Editing a nanobody against an HTH cro/C1-type protein

The target was an HTH cro/C1-type domain-containing protein from the Microgenomates group, possibly a single domain of it: MNNKIKWVSHEKLKSDLMKDPEFRREYDALQPEFEIAEQIIKARIERKISQAELAKRMKTGQAVVSRLEGANGSPSLALLKRLARALGIKLQLTIQ

The starting nanobody, numbered sequentially along its chain, was: EVQLVESGGGLVQAGGSLRLSCVASGITPLSLFMAWYRQPPGNERDWVATILGSSTLYADSVKGRFTVSRDNAKNTLYLQMNSLEPEDTATYYCWDVIRDIWGQGTLVTVSS

Modelled complex:
Amino acid sequence: MNNKIKWVSHEKLKSDLMKDPEFRREYDALQPEFEIAEQIIKARIERKISQAELAKRMKTGQAVVSRLEGANGSPSLALLKRLARALGIKLQLTIQ
Amino acid sequence: EVQLVESGGGLVQAGGSLRLSCVASGITPLSLFMAWYRQPPGNERDWVATILGSSTLYADSVKGRFTVSRDNAKNTLYLQMNSLEPEDTATYYCWDVIRDIWGQGTLVTVSS
Repeated sequence: MNNKIKWVSHEKLKSDLMKDPEFRREYDALQPEFEIAEQIIKARIERKISQAELAKRMKTGQAVVSRLEGANGSPSLALLKRLARALGIKLQLTIQ
Repeated sequence: EVQLVESGGGLVQAGGSLRLSCVASGITPLSLFMAWYRQPPGNERDWVATILGSSTLYADSVKGRFTVSRDNAKNTLYLQMNSLEPEDTATYYCWDVIRDIWGQGTLVTVSS
């Protein structure tokens, strides 16, 4: 079985799904959680640490990190601060 | 790292039903944004269904016959397939859209 990247275009899928108004409303409402999840995943992988190691640095459970990376819920600001310290990154909020 | 595993495929006669399952490895919860795709033999992959939170969306070819759902207690994504047709024959894959990971696939064969 071939695992080439041309299975599906992420942009194509999102573009097609966003044509549905109800789906778009739910996606837009959850977009901050998606951005947080994507940035956490990127930052962790760039530093070559596991979910377990990140959780250890944050003094929390691996399930908490896993939920963050799955966009499963709204993290507290306190949790995000601990994550930023554990990864050595700076939190910034952009409102447009 | 997280891996997805599909199961529930098999051989079924036209008009029959199957339920596919997709689980993430370990204790990792499935992301809020999941999809089902299928690849018919000798053809390109086709989108089947998507679930985002409580919202679901289906390809026209399966609308009314397939239902995507999730059981958070079991950390499992389901695809209930009813009124199966030979054209539904394919390898079915689940996709965690947020983590951008795919399962290995499960084969569904619908005989006439």

Every structure and outcome here reflects a computed view of the interface, and none was measured in a lab.

Candidate 1, Thr28→Ser + Leu32→Tyr in CDR1, scored about level with the starting design, which remained the baseline. Ser28 made new hydrogen bonds to target Gln51 and Ser66. Tyr32 kept the backbone bond to target Gly70 and reached Glu26, Phe34 and Ala71. Binder Ser54 lost its backbone bond to target Glu26, possibly offsetting these gains.

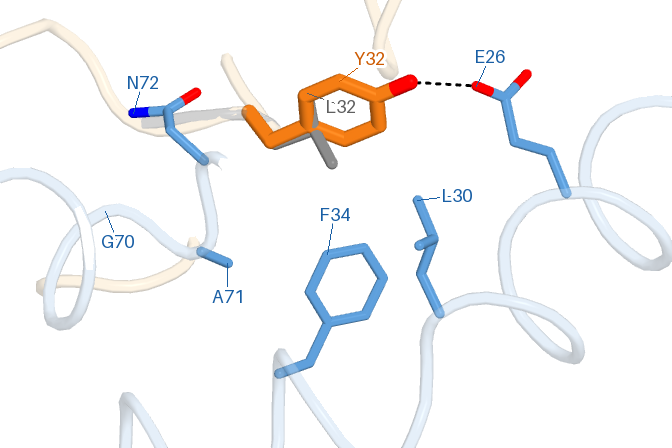
Leu32→Tyr near target Glu26, Phe34 and Gly70, with the old side chain gray, the new one orange and target residues blue. Here and below, any dashes link polar atoms that lie close in one sampled model; only those that persist from model to model count as bonds in the text.

Candidate 2, Leu52→Phe + Gly53→Asp + Ser55→Gly in CDR2, scored below the baseline. Leu52 had nestled against target Phe23, Glu26, Tyr27 and Phe34, whereas Phe52 met only Glu22 and Glu26. Gly55 gave up serine's hydrogen bonds to target Glu26, and Asp53 found no lasting partner. The loop seemed to lose both nonpolar and polar anchors.

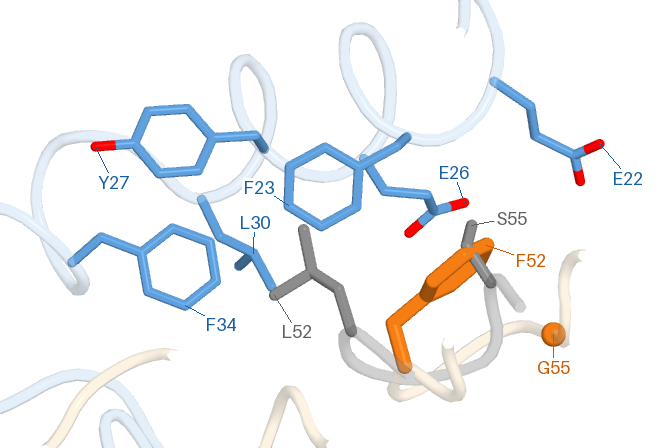
Leu52→Phe + Ser55→Gly beside target Phe23, Glu26, Tyr27 and Phe34.

With candidate 3, Pro29→Val + Leu32→Lys + Ser54→Val, predicted affinity fell sharply. The nanobody could not be placed reliably, so the new contacts were unknown. Valine could not reproduce Ser54's side-chain bond to target Glu26, and lysine put a charge where leucine had touched target Leu30. Either may have hurt, as might losing Pro29 against target Ser66 and Arg67.

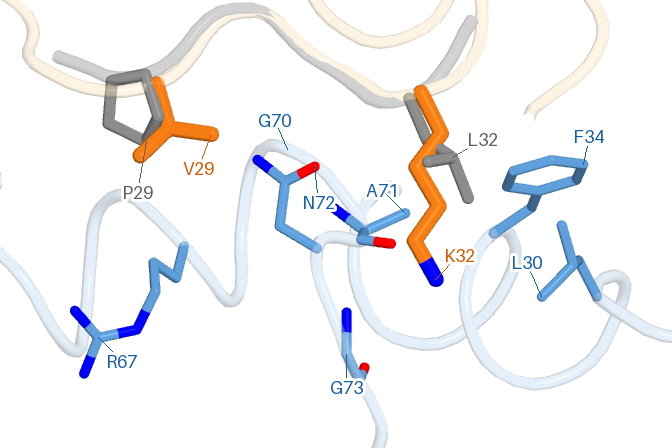
Pro29→Val + Leu32→Lys laid onto the baseline's pose, near target Leu30, Arg67 and Gly70.

Candidate 4, Ile98→Thr + Arg99→Gln in CDR3, scored far below the baseline. No dependable binding arrangement emerged. Ile98 had rested against target Phe34, and Arg99 had bonded to the backbone of target Ser66. Smaller, polar threonine may have covered the aromatic ring poorly, and glutamine lacked arginine's reach and charge.

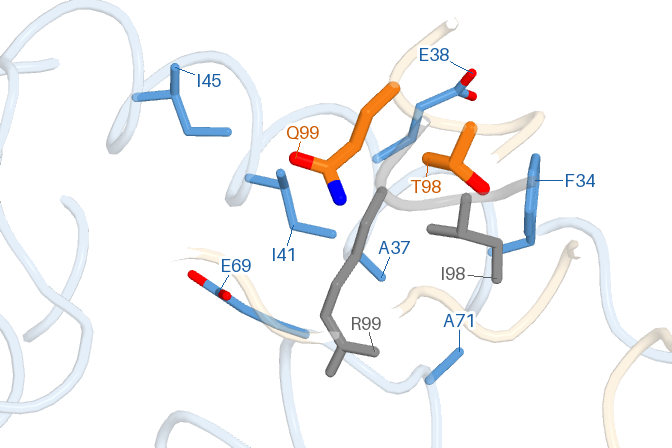
Ile98→Thr + Arg99→Gln near target Phe34, Glu38 and Glu69.

Candidate 5, Leu32→Asn + Val97→Tyr, raised predicted affinity and became the baseline. In CDR1, Asn32 left target Leu30 but kept the backbone bond to Gly70 and added a hydrogen bond to the Ala71 backbone. In CDR3, valine had only grazed target His10 and Leu13, while the larger Tyr97 lay against both and hydrogen-bonded to His10. Either edit could have driven the gain.

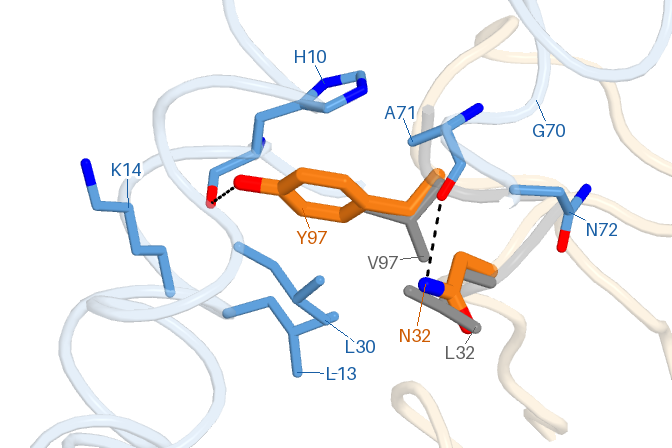
Leu32→Asn + Val97→Tyr with target His10, Leu13, Gly70 and Ala71.

Predicted affinity dropped steeply for candidate 6, Ser31→Thr + Asn32→Leu + Gly53→Pro. Thr31 touched target Gly70, and Pro53 met target Glu26 and Leu30, but the nanobody shifted. Leu32 lost asparagine's bonds to target Gly70 and Ala71, and binder Phe33 left target Leu13 and Leu17. Leucine had held the Gly70 bond in the starting design, so the neighboring threonine or the rigid proline probably contributed.

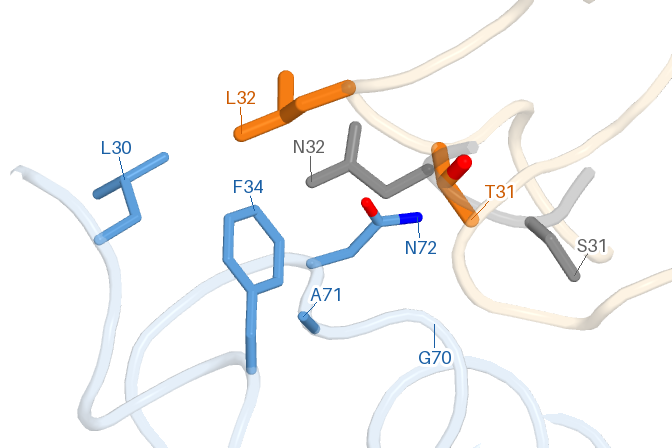
Ser31→Thr + Asn32→Leu beside target Gly70, Ala71 and Asn72.

Candidate 7, Thr28→Asn + Leu52→Glu, scored far below the baseline. Its placement on the target was uncertain. Thr28 had only brushed target Ser66, whereas Leu52 had sat among target Phe23, Tyr27, Leu30 and Phe34, next to Glu26. A negative charge in that oily patch, beside another acid, seemed the likelier cause.

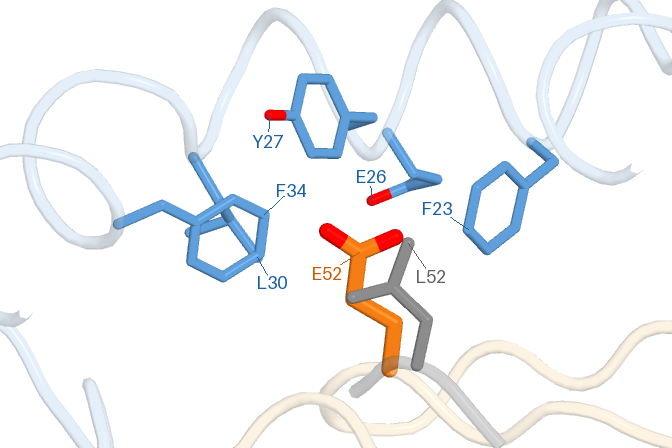
Leu52→Glu among target Phe23, Glu26, Tyr27, Leu30 and Phe34.

For candidate 8, Phe33→Leu + Leu52→Phe, predicted affinity fell. Phe33 in CDR1 had spanned target Leu13, Leu17, Phe23, Tyr27 and Phe34, but the smaller leucine kept only Phe23 and Phe34. Phe52 also lost target Phe23. Moving the aromatic ring from one binder position to the other apparently left this hydrophobic surface less well covered.

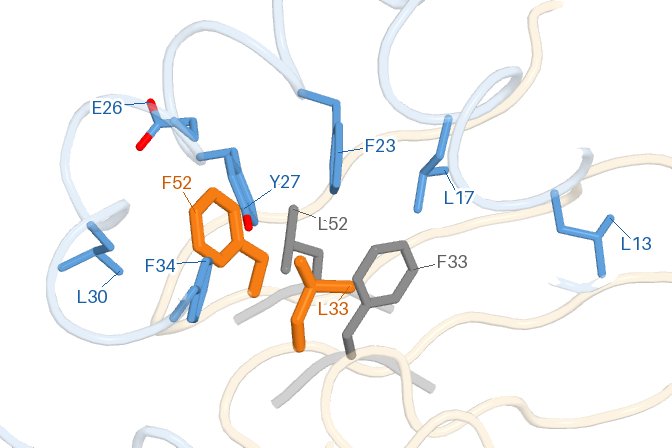
Phe33→Leu + Leu52→Phe against target Leu13, Leu17, Phe23, Tyr27 and Phe34.

Candidate 9, Phe33→Ile + Arg99→Val, scored below the baseline. Like leucine, Ile33 reached only target Phe23 and Phe34. Val99 lost arginine's bond to the target Ser66 backbone and its contact with Glu69. The nanobody shifted, and new contacts from binder Tyr97 to target Lys14 and Leu17 evidently did not compensate.

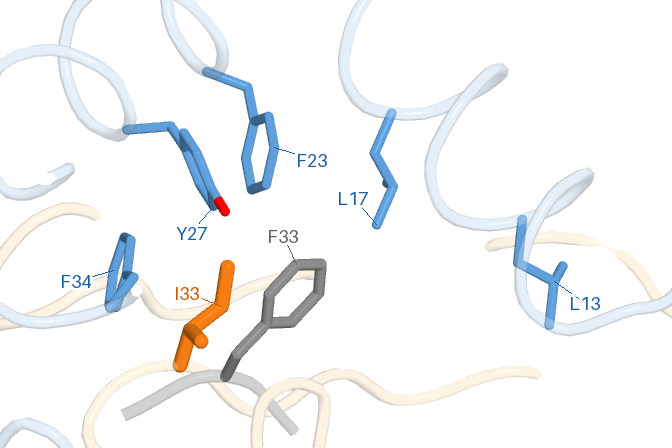
Phe33→Ile facing target Leu13, Leu17, Phe23, Tyr27 and Phe34.

Candidate 10, Pro29→Ser + Ser55→Tyr, scored above the baseline and replaced it. Pro29 had leaned on target Arg67 and Asn72, while serine could donate hydrogen bonds and made them to Ser66 and Asn72. Tyr55 traded serine's bond to target Glu26 for one to Asp20 and spread across Glu22, Phe23 and Glu26. Both edits looked plausible contributors.

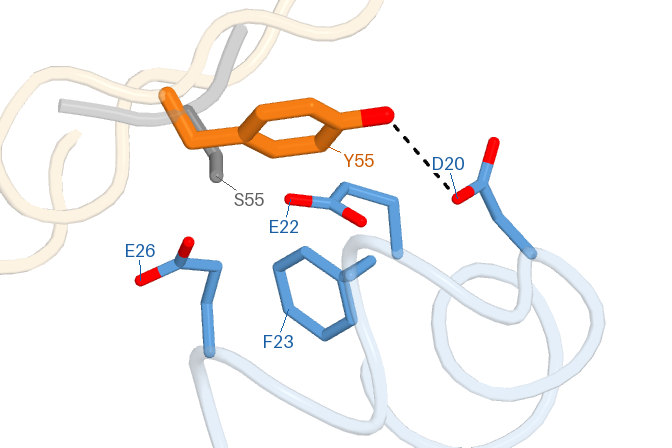
Ser55→Tyr beside target Asp20, Glu22, Phe23 and Glu26.

Candidate 11, Thr28→Tyr + Tyr55→Leu, left predicted affinity about unchanged, and the baseline stayed. Tyr28 exchanged contacts with target Ala63 and Ser66 for Gln51 and Gln62, hydrogen-bonding to the latter. Leu55 still covered target Glu22 and Phe23 but lost Asp20 and Glu26. The edits may have canceled out, or nonpolar bulk may have been enough at position 55.

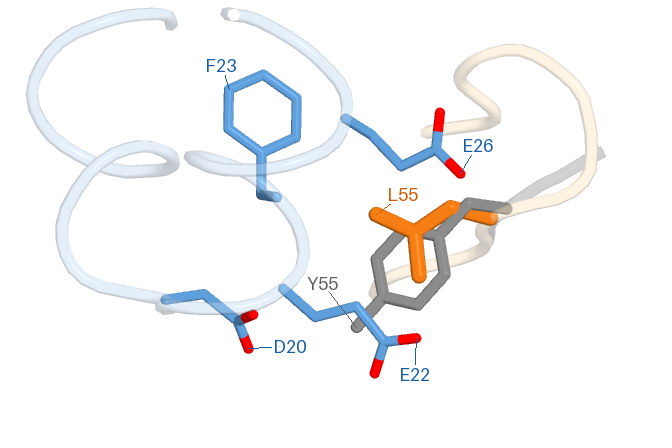
Tyr55→Leu beside target Asp20, Glu22, Phe23 and Glu26.

Candidate 12, Ser31→Tyr + Asn32→Leu, brought a large fall in predicted affinity. Ser31 had sat against target Gly70, but Tyr31 met Phe34 instead and the nanobody moved. Leu32 kept the backbone bond to target Gly70 while losing the bond to Ala71, and binder Phe33 slipped off target Leu13 and Phe34. The tyrosine may have been too bulky for the spot beside Gly70.

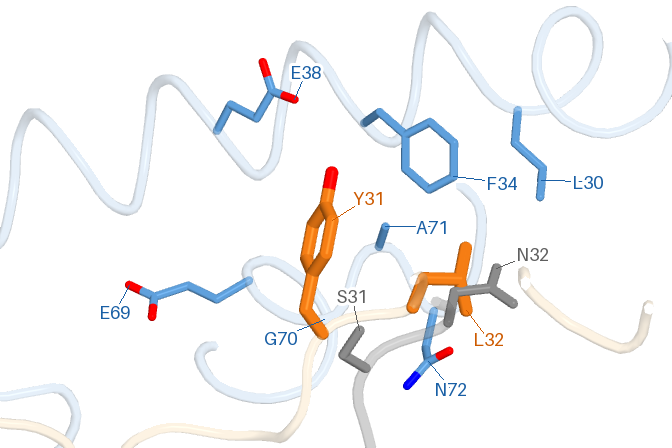
Ser31→Tyr + Asn32→Leu near target Phe34, Gly70 and Ala71.

Candidate 13, Ser31→Tyr + Thr50→Leu + Trp95→Tyr, scored far below the baseline. The model settled on no trustworthy complex. Thr50 had touched target Leu17, and the broad ring of Trp95 had covered target Val8, His10 and Leu13. Crowding at binder positions 31 or 50, or the smaller ring at 95, could each have been responsible.

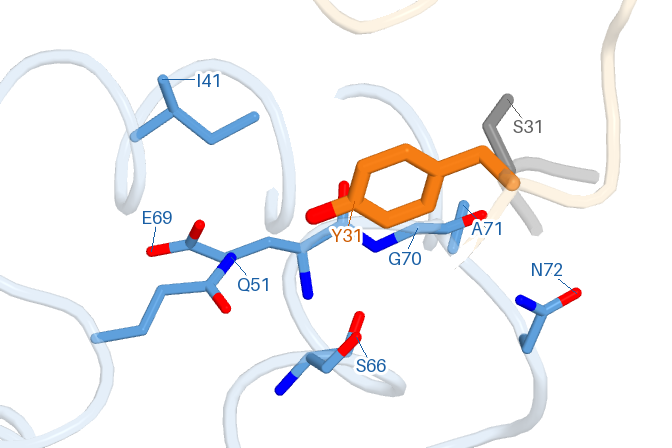
Ser31→Tyr laid onto the baseline's pose, near target Ser66, Glu69, Gly70 and Asn72.

Predicted affinity fell with candidate 14, Ser31→Thr + Phe33→Tyr. Thr31 touched target Gly70 as serine had. Tyr33 kept target Phe23, Tyr27 and Phe34 but lost Leu13 and Leu17, and binder Thr50 also left that Leu17. The added hydroxyl was probably a poor match for those nonpolar leucines, though its effect was not isolated.

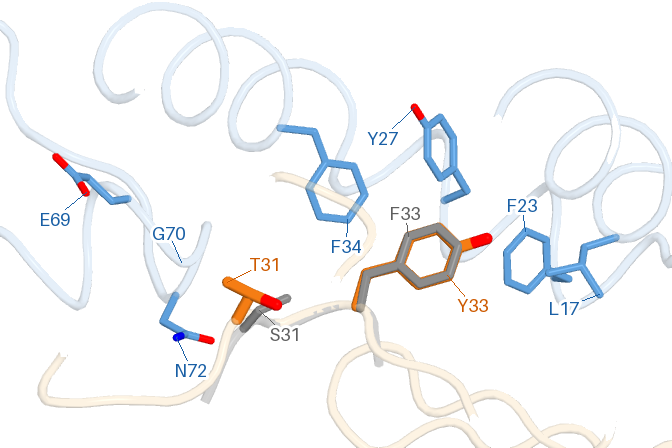
Ser31→Thr + Phe33→Tyr with target Leu17, Phe23, Tyr27, Phe34 and Gly70.

Candidate 15, Tyr55→Arg + Ile98→Met, scored below the baseline. Arg55 formed a salt bridge with target Glu22 but lost Asp20 and Phe23, while Met98 kept isoleucine's contact with target Phe34. Since Leu55 had retained target Phe23 in a candidate that held level, covering that ring may have mattered more than pairing charges.

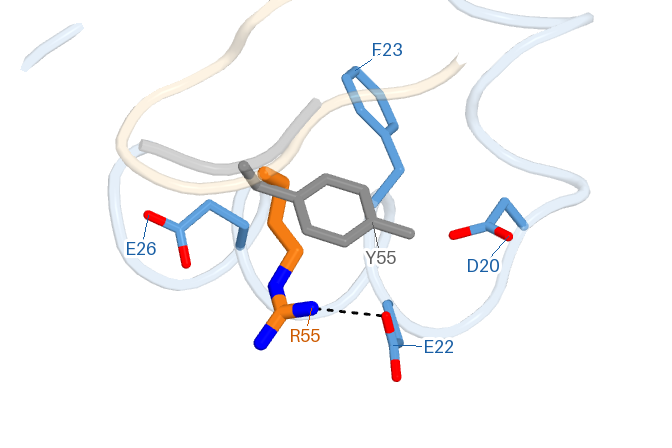
Tyr55→Arg beside target Asp20, Glu22, Phe23 and Glu26.

With candidate 16, Ile27→Leu + Leu52→Met + Leu57→Ala, predicted affinity rose, making it the baseline. Leu27 settled against target Gln62, where isoleucine had only skimmed Gln51 and Ser66. Flexible Met52 kept target Phe23, Glu26, Tyr27 and Phe34 but not Leu30. Ala57 withdrew from target Asp20, which binder Tyr55 now lay against, and binder Asn32 swapped its bond to target Ala71 for one to Asn72. These mixed changes did not clearly explain the gain.

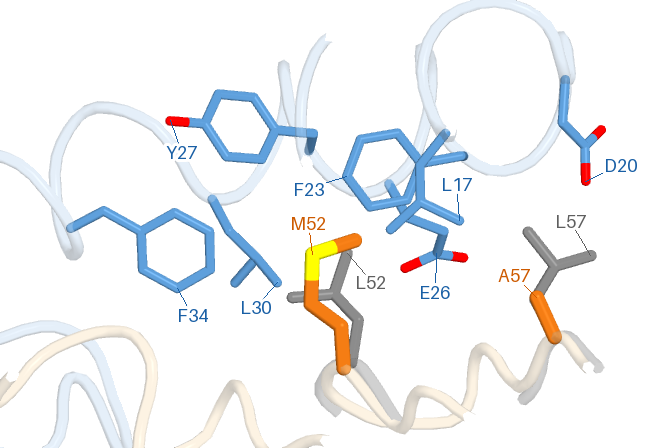
Leu52→Met + Leu57→Ala near target Leu17, Asp20, Phe23, Tyr27 and Phe34.

Candidate 16 was the best design overall, scoring far above the start with a confidently predicted interface. It carried Ile27→Leu + Pro29→Ser + Leu32→Asn + Leu52→Met + Ser55→Tyr + Leu57→Ala + Val97→Tyr.

Its sequence was: EVQLVESGGGLVQAGGSLRLSCVASGLTSLSNFMAWYRQPPGNERDWVATIMGSYTAYADSVKGRFTVSRDNAKNTLYLQMNSLEPEDTATYYCWDYIRDIWGQGTLVTVSS

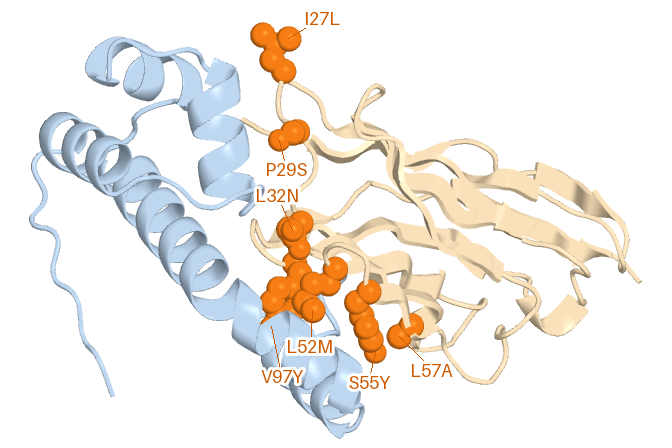
The whole final complex, with the target pale blue, the binder pale orange and side chains that differ from the start as orange spheres.

The predictions favored nonpolar cover for the target's helical patch of Leu13, Leu17, Phe23, Tyr27 and Phe34. That meant phenylalanine at binder position 33, leucine or methionine at 52, and isoleucine at 98, with tyrosine or perhaps leucine at 55 over target Phe23. Around target Val8, His10 and Leu13, they favored the aromatic Trp95 and Tyr97, supported by framework Tyr37, Trp47 and Trp102, which were never edited. Along target Ser66 to Asn72, they favored small polar side chains and backbone hydrogen bonding, from binder Ser29, Ser31 and Asn32, along with the long reach of Arg99.

The predictions disfavored designs that enlarged binder Ser31, replaced Phe33, put phenylalanine or glutamate at 52, put glycine or arginine at 55, or shortened Arg99. Because every candidate combined edits, these preferences remained inferences about individual positions.